# A nanobody against an amidase: reading the interface residue by residue

An arginine on a loop is the landmark of this site on N-acetylmuramoyl-L-alanine amidase from *Oceanidesulfovibrio marinus*. It offers a binder both a charged tip and a long aliphatic stem, and beside it runs a helix with exposed nonpolar side chains.

The target sequence, possibly one domain of the enzyme: MQYEEGVLMKKICIDPGHGGRHPGAVSGDLVEKDIALKISMALRASLEARGYETVMTRVSDAYVSIRKRAAWANLERCDFFISVHLNADPDPDEPGMHEASGEEILVYSVRSAGYAVAVSMLPEIDKLVPGAIRGVKIRPDLGVLSYTQMPAMLIECGFIDNKVGGKSLFKRPEVAGEIVAQAFDQAYRAYLEQPR

The starting nanobody (VHH): QVQLVESGGGLVQPGGSLRLSCAASGFSLSDYLMSWVRQAPGEGFEWVSSILPIGFIIDGDSAKGRFTTSRDDAKNTLYLQMSNLQPEDTGVYYCATDGGYILSLGYDSWGQGTQVTVSS

The two are predicted to dock like this:
Amino acid sequence: MQYEEGVLMKKICIDPGHGGRHPGAVSGDLVEKDIALKISMALRASLEARGYETVMTRVSDAYVSIRKRAAWANLERCDFFISVHLNADPDPDEPGMHEASGEEILVYSVRSAGYAVAVSMLPEIDKLVPGAIRGVKIRPDLGVLSYTQMPAMLIECGFIDNKVGGKSLFKRPEVAGEIVAQAFDQAYRAYLEQPR
Amino acid sequence: QVQLVESGGGLVQPGGSLRLSCAASGFSLSDYLMSWVRQAPGEGFEWVSSILPIGFIIDGDSAKGRFTTSRDDAKNTLYLQMSNLQPEDTGVYYCATDGGYILSLGYDSWGQGTQVTVSS
Repeated sequence: MQYEEGVLMKKICIDPGHGGRHPGAVSGDLVEKDIALKISMALRASLEARGYETVMTRVSDAYVSIRKRAAWANLERCDFFISVHLNADPDPDEPGMHEASGEEILVYSVRSAGYAVAVSMLPEIDKLVPGAIRGVKIRPDLGVLSYTQMPAMLIECGFIDNKVGGKSLFKRPEVAGEIVAQAFDQAYRAYLEQPR
Repeated sequence: QVQLVESGGGLVQPGGSLRLSCAASGFSLSDYLMSWVRQAPGEGFEWVSSILPIGFIIDGDSAKGRFTTSRDDAKNTLYLQMSNLQPEDTGVYYCATDGGYILSLGYDSWGQGTQVTVSS
């Protein structure tokens, strides 16, 4: 079928993690801020090709505070917020499960639309890249999730230290962006269409 | 104490229908991501469907078009209505609380299961 009018009117805020003086995780020549930007630019292009309007919190190697990232999304009245990061041991408060939970999507609450969309993305991503993202975790402590006033998620696209090759989304940023866009689009459309 | 008790399995002919139930006690189903999972003889676990706290349903490929997941919050009971059953649907069906992993075996609590057998 043709596009749905509601999806064509949706505006997605894309938030490349870190930037400028804040490099994020570093492993050899790999710097999180640079990889996150590349993935985010690919995600932007892929979402726009699917009919979304997008805004980005940065389009260059620039520092943007957590409060400004959220404020921009709120001011622009975005319908969904997606932050792009790479994993670097993001959950010190849950020590018993770190070995099992490589790549993940972080959301504010099990009752949020962010959670519904994130959990729906897991089987779609798994079909394209088996084992790439395994789960969704609740992180209300993260500012970009708590200060945004729309459904939000933070996607960890792989471990930058590269101890295990082959399964990480970040190895091919343009491919990672397309995979995330496809999974998000399918999940978000299903979320918007299901009667409640 | 947390309990999940599945029921409603049985023997049916191909094309038949069954309704599975999962009665929960010790917690509210509406606070958790709940999943139906099955295991065919000699196979690993296969995710069937999930229902989120807000009531949103996510179906696996095996469930689409044939199985319907629902939840009765007043009875604290999860249901799986299965139709057009085929021999490939044979297995033990479990309900479980899901830690957000749906495709992996990161379920926190689950029941003892109920057997579904589809055979002529």

All structures and outcomes here are computed predictions, and none comes from an assay. Numbering is sequential along each chain and follows no antibody scheme.

At the start, the binder's CDR1 and CDR2 loops meet that arginine, target Arg111. CDR2 also covers target Tyr115 to Ser120 and reaches Ala190, Tyr191 and Gln194. CDR3 lies against the helix and the target loop around Arg134. Each round makes one substitution in the best design so far and is judged against it.

## CDR1 and the base of CDR3

Round 1 tries D31W in CDR1, which is computed to be unfavorable. Binder Asp31 forms a salt bridge with target Arg111, whereas tryptophan only grazes target Val110. Binder Pro53 also loses its contact with the arginine. A large neutral ring appears to be a poor exchange for a complementary charge.

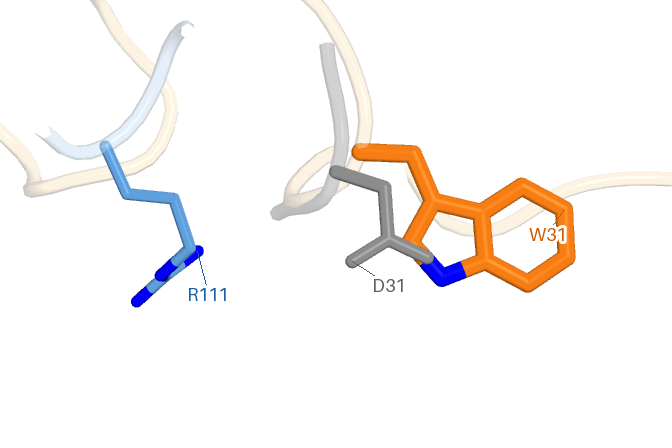
D31W beside target Arg111, with the old side chain in gray, the new one in orange and the target in blue. Throughout, dashed lines are the polar contacts of just the one model drawn; the text goes by what most predictions agree on, which may be fewer bonds.

In round 2, D98G at the base of CDR3 is predicted to boost binding, and it is carried forward. Neither aspartate nor glycine makes a steady contact with the target. Two backbone hydrogen bonds even disappear, from binder Ser30 to target Arg111 and from binder Gly100 to target Val136. The contacts do not explain the gain, though glycine may let the loop settle with less strain.

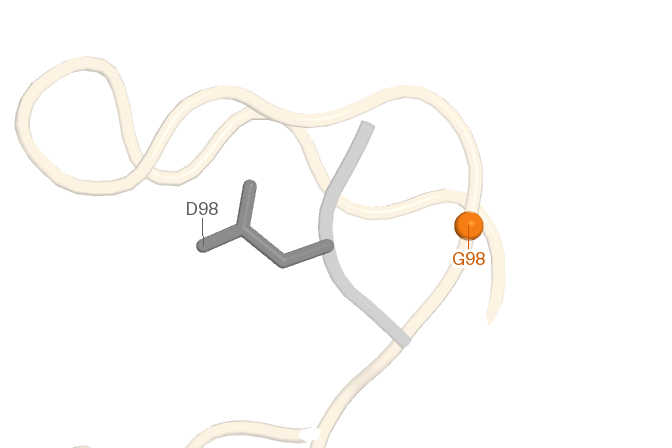
D98G, with the old binder laid onto the new pose and no target residue near enough to draw.

Round 3 returns to CDR1 with D31Q, and the variant is inferior by the score. Glutamine is polar but uncharged, and the salt bridge to target Arg111 again gives way to a glancing contact with Val110. Since two very different neutral residues both fall short, the negative charge is probably what matters. Binder Asp31 stays.

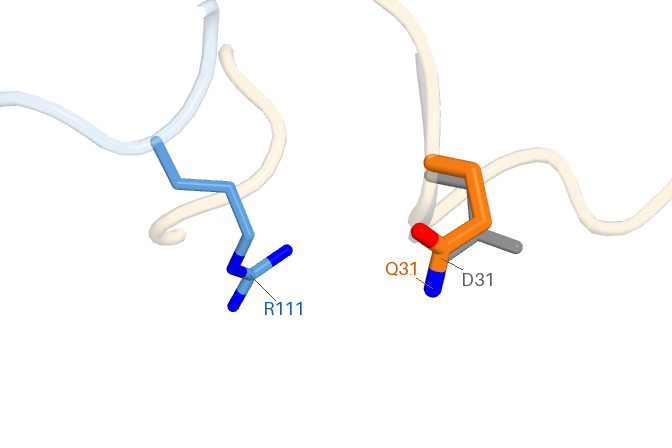
D31Q, shown with target Arg111.

## CDR2 and the helical face

G55I, the CDR2 substitution of round 4, is expected to hurt and is dropped. Like glycine, isoleucine only brushes target Gln194, and the differences lie elsewhere. Binder Tyr101 moves from target Arg134 and Gly135 to Pro123 and Asp126, while binder Leu103 loses Asp126. Binder Ser30 regains its hydrogen bond to target Arg111. The rearranged CDR3 contacts may account for the cost.

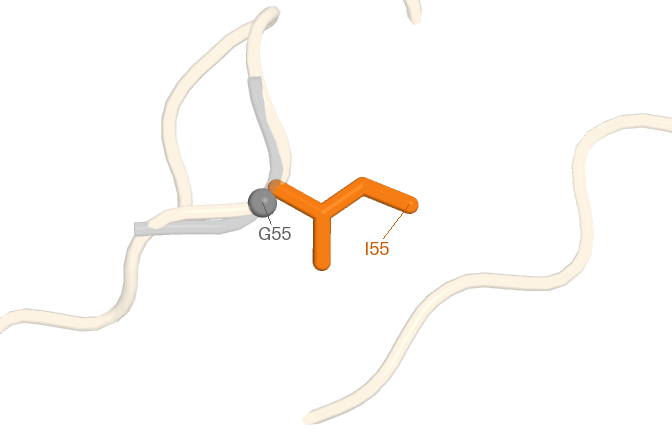
G55I, with no target residue within drawing distance.

Round 5 tests I58L, also in CDR2, and it is predicted to diminish binding. Leucine keeps isoleucine's contacts with target Val119 and Ser120 and adds Pro123, so no lost contact explains the result. The shape of isoleucine may suit the local backbone better, and it is retained. Touching more of the target need not improve a design.

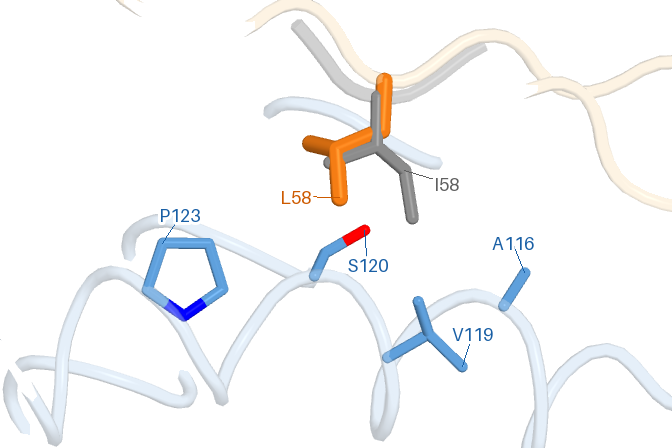
I58L against target Ala116, Val119, Ser120 and Pro123.

In round 6, L52N is predicted to be severely damaging. Leu52 of the binder's CDR2 rests on target Tyr115 and Ala116. With asparagine, the binder cannot be placed reliably, so its new contacts are unknown. A polar amide is presumably a poor cover for this nonpolar patch, and leucine stays.

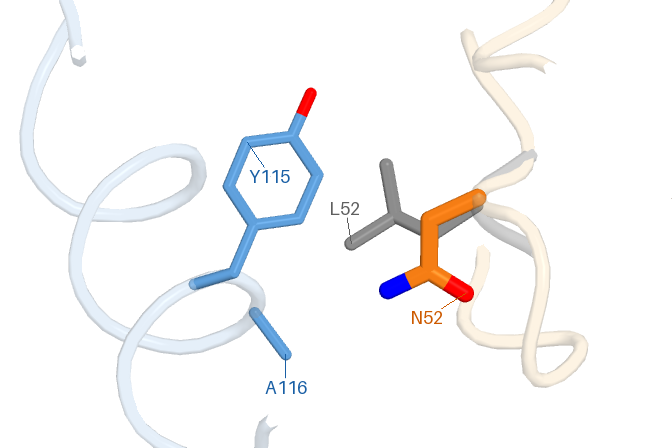
L52N laid onto the earlier design's pose, with target Tyr115 and Ala116.

Round 7 alters the next residue with P53M, which is computed to be strongly unfavorable. Proline lies against target Val110 and Arg111, and methionine keeps only Val110. Binder Tyr101 trades target Arg134 for Lys137, and a new salt bridge from binder Lys64 to target Glu124 does not rescue the design. Proline is kept, its rigid ring probably helping to shape CDR2 against the arginine.

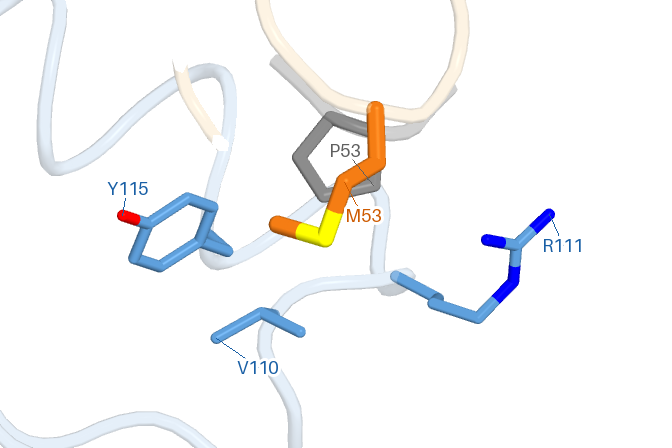
P53M among target Val110, Arg111 and Tyr115.

G55Y, in round 8, is predicted to be tolerated, with no clear change, so glycine remains. Tyrosine also makes only slight contact with target Gln194. Because this large residue is accepted, size alone cannot explain the isoleucine result. Branching close to the backbone is a more plausible cause.

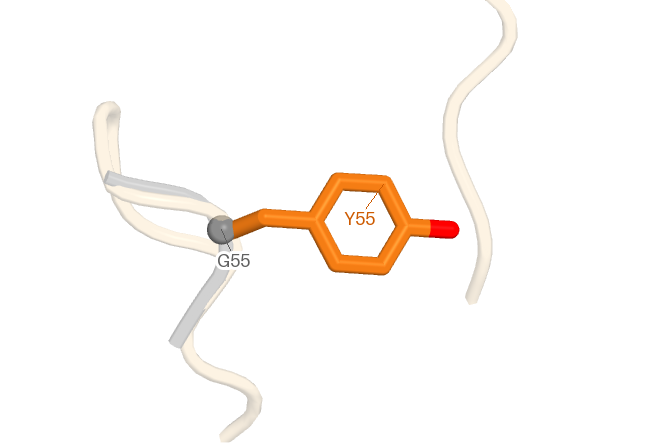
G55Y, with no target residue close enough to be shown.

## CDR3 and the target's C-terminal patch

Round 9 makes L103M in CDR3, and the variant is about level by the score. Leucine and methionine both contact target Leu122, Pro123 and Asp126, which suggests that a flexible nonpolar chain of similar size can do the same job. The best design so far keeps leucine.

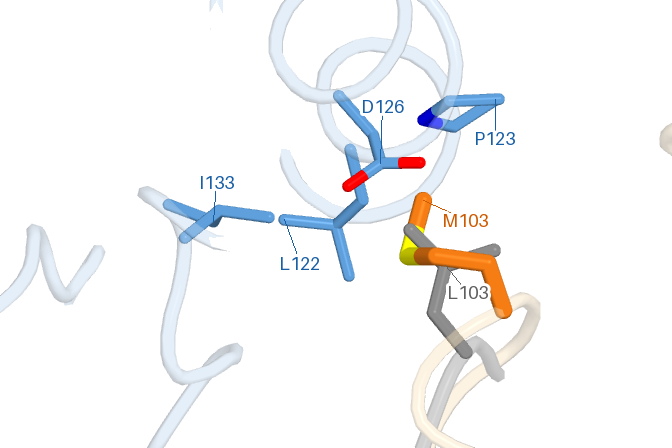
L103M beside target Leu122, Pro123, Asp126 and Ile133.

In round 10, F56N in CDR2 is expected to hurt badly and is set aside. Binder Phe56 spans target Ala116, Ala190, Tyr191 and Gln194, linking the central helix to the C-terminal region. The asparagine variant yields no trustworthy arrangement of the complex. As at binder position 52, a small polar group seems unable to stand in for a hydrophobic anchor.

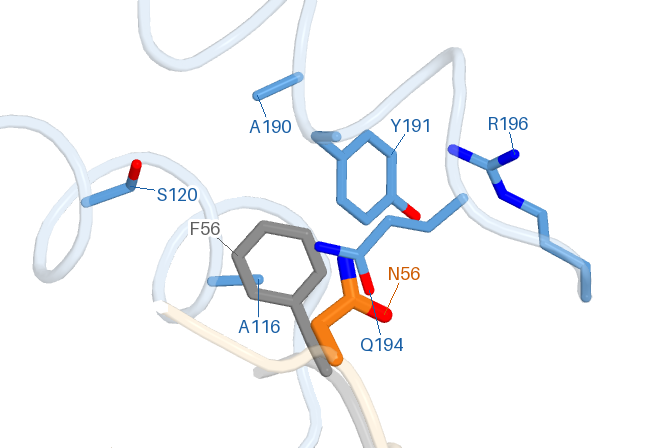
F56N with target Ala116, Ser120, Ala190, Tyr191, Gln194 and Arg196.

Round 11 brings Y101D to CDR3, and it is predicted to be advantageous, joining D98G in the best design so far. Tyrosine leans on target Arg134 and Gly135, whereas aspartate hardly reaches them. Meanwhile, binder Ile102 gains target Leu122, and binder Leu103 gains target Ile133. Removing the ring may let these neighbors seat more fully. A negative charge near target Arg134 could also help, although no salt bridge is seen.

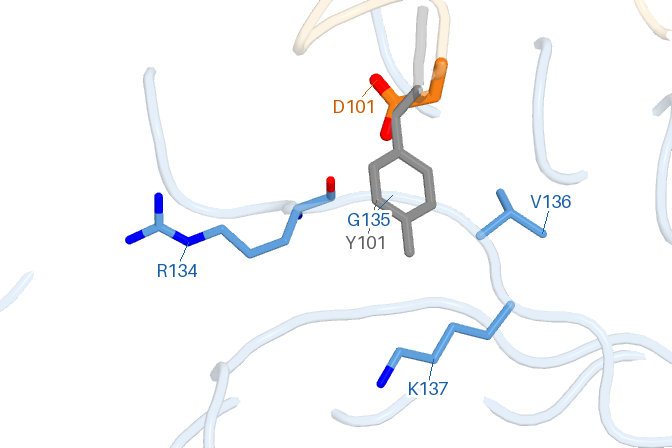
Y101D next to target Arg134, Gly135, Val136 and Lys137.

## Around the arginine loop

I54T, made in CDR2 in round 12, is predicted to diminish binding sharply. Both side chains contact target Arg111, but in the variant binder Phe56 loses target Ala190. That small change hardly explains so large a drop. Threonine is shorter and more polar, so it may cover the arginine's stem less well and give Phe56 less support. Isoleucine stays.

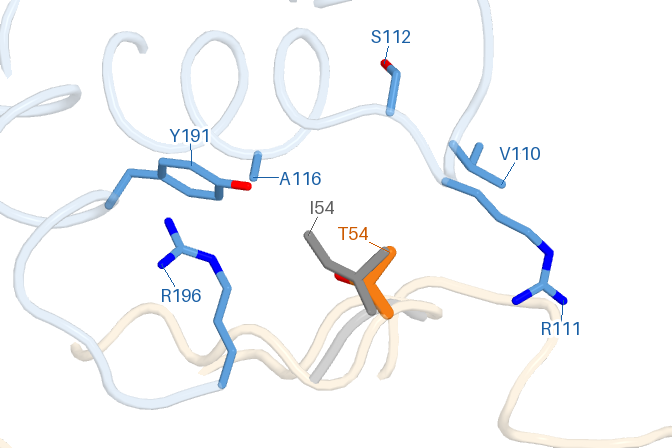
I54T with target Val110, Arg111, Ser112, Ala116, Tyr191 and Arg196.

Round 13 tries S30T in CDR1, which is computed to be roughly neutral and is not adopted. Serine only skims target Arg111 at this stage, while threonine makes a backbone hydrogen bond to it. Such a bond was lost in round 2 as the design improved, so it appears to count for little.

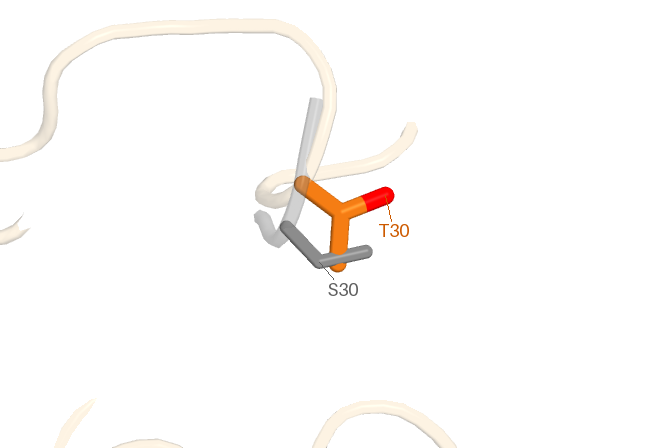
S30T, with no target residue near enough to appear.

## CDR3 against the helix

In round 14, L103W is far inferior by the score and is discarded. Binder Leu103 now sits against target Leu122, Asp126 and Ile133. Tryptophan contacts target Pro123 and Asp126 and forms a hydrogen bond to the latter, but it gives up Leu122 and Ile133. Given that methionine was tolerated earlier, the rigid indole is probably too bulky to fit against these nonpolar residues.

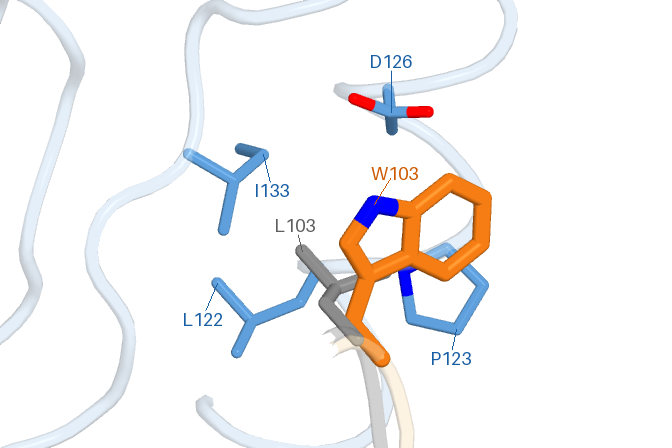
L103W against target Leu122, Pro123, Asp126 and Ile133.

Round 15 shortens the adjacent residue with I102V, which is computed to be unfavorable, so isoleucine remains. Binder Ile102 reaches target Val119, Leu122 and Pro123, while valine reaches only Val119. Binder Asp101 picks up target Leu122. In the framework, binder Asp61 loses its salt bridge to target Lys127, and binder Lys64 no longer sits near that like charge. One methylene group seems to matter for spanning the helix surface.

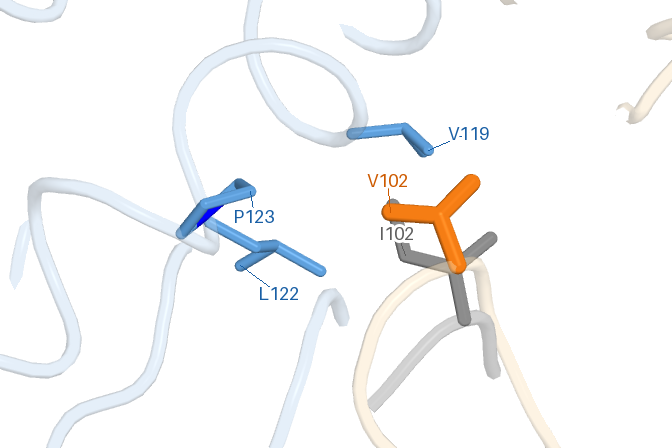
I102V facing target Val119, Leu122 and Pro123.

## The whole interface

The best design overall is D98G/Y101D. It is far superior to the start by the score, and its interface is predicted with confidence.

Its sequence: QVQLVESGGGLVQPGGSLRLSCAASGFSLSDYLMSWVRQAPGEGFEWVSSILPIGFIIDGDSAKGRFTTSRDDAKNTLYLQMSNLQPEDTGVYYCATGGGDILSLGYDSWGQGTQVTVSS

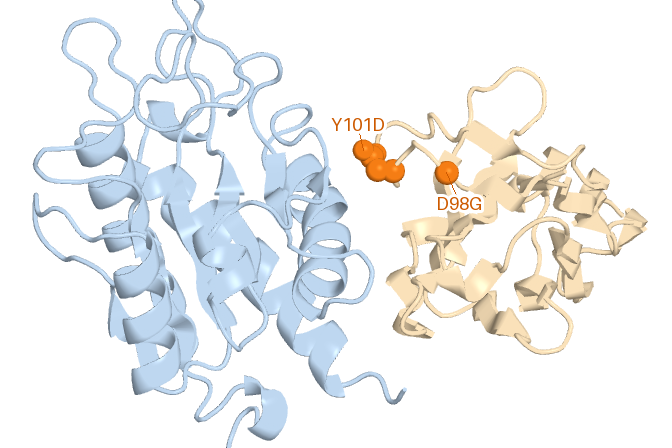
The final complex, with the target in pale blue, the binder in pale orange and the D98G/Y101D positions as orange spheres.

The predictions favor a binder that covers the target's helical face with closely fitted nonpolar side chains. In CDR2, that means Leu52 on target Tyr115 and Ala116, Ile58 on target Val119 and Ser120, and the aromatic Phe56 reaching target Ala190 and Tyr191. In CDR3, it means the full length of Ile102 and a medium-sized nonpolar residue, leucine or methionine, at position 103. Target Arg111 is best met by the negative charge of binder Asp31, with binder Pro53 and Ile54 alongside. The framework adds Trp47 on target Pro123 and Asp61 paired with target Lys127, though neither was varied.

Away from these anchors, the predictions prefer glycine at binder position 98 and aspartate at 101, despite little direct contact. They disfavor neutral replacements at 31, polar ones at 52, 54 and 56, methionine in place of Pro53, isoleucine at 55 and a bulky ring at 103. Even conservative exchanges of the isoleucines at 58 and 102 are expected to hurt.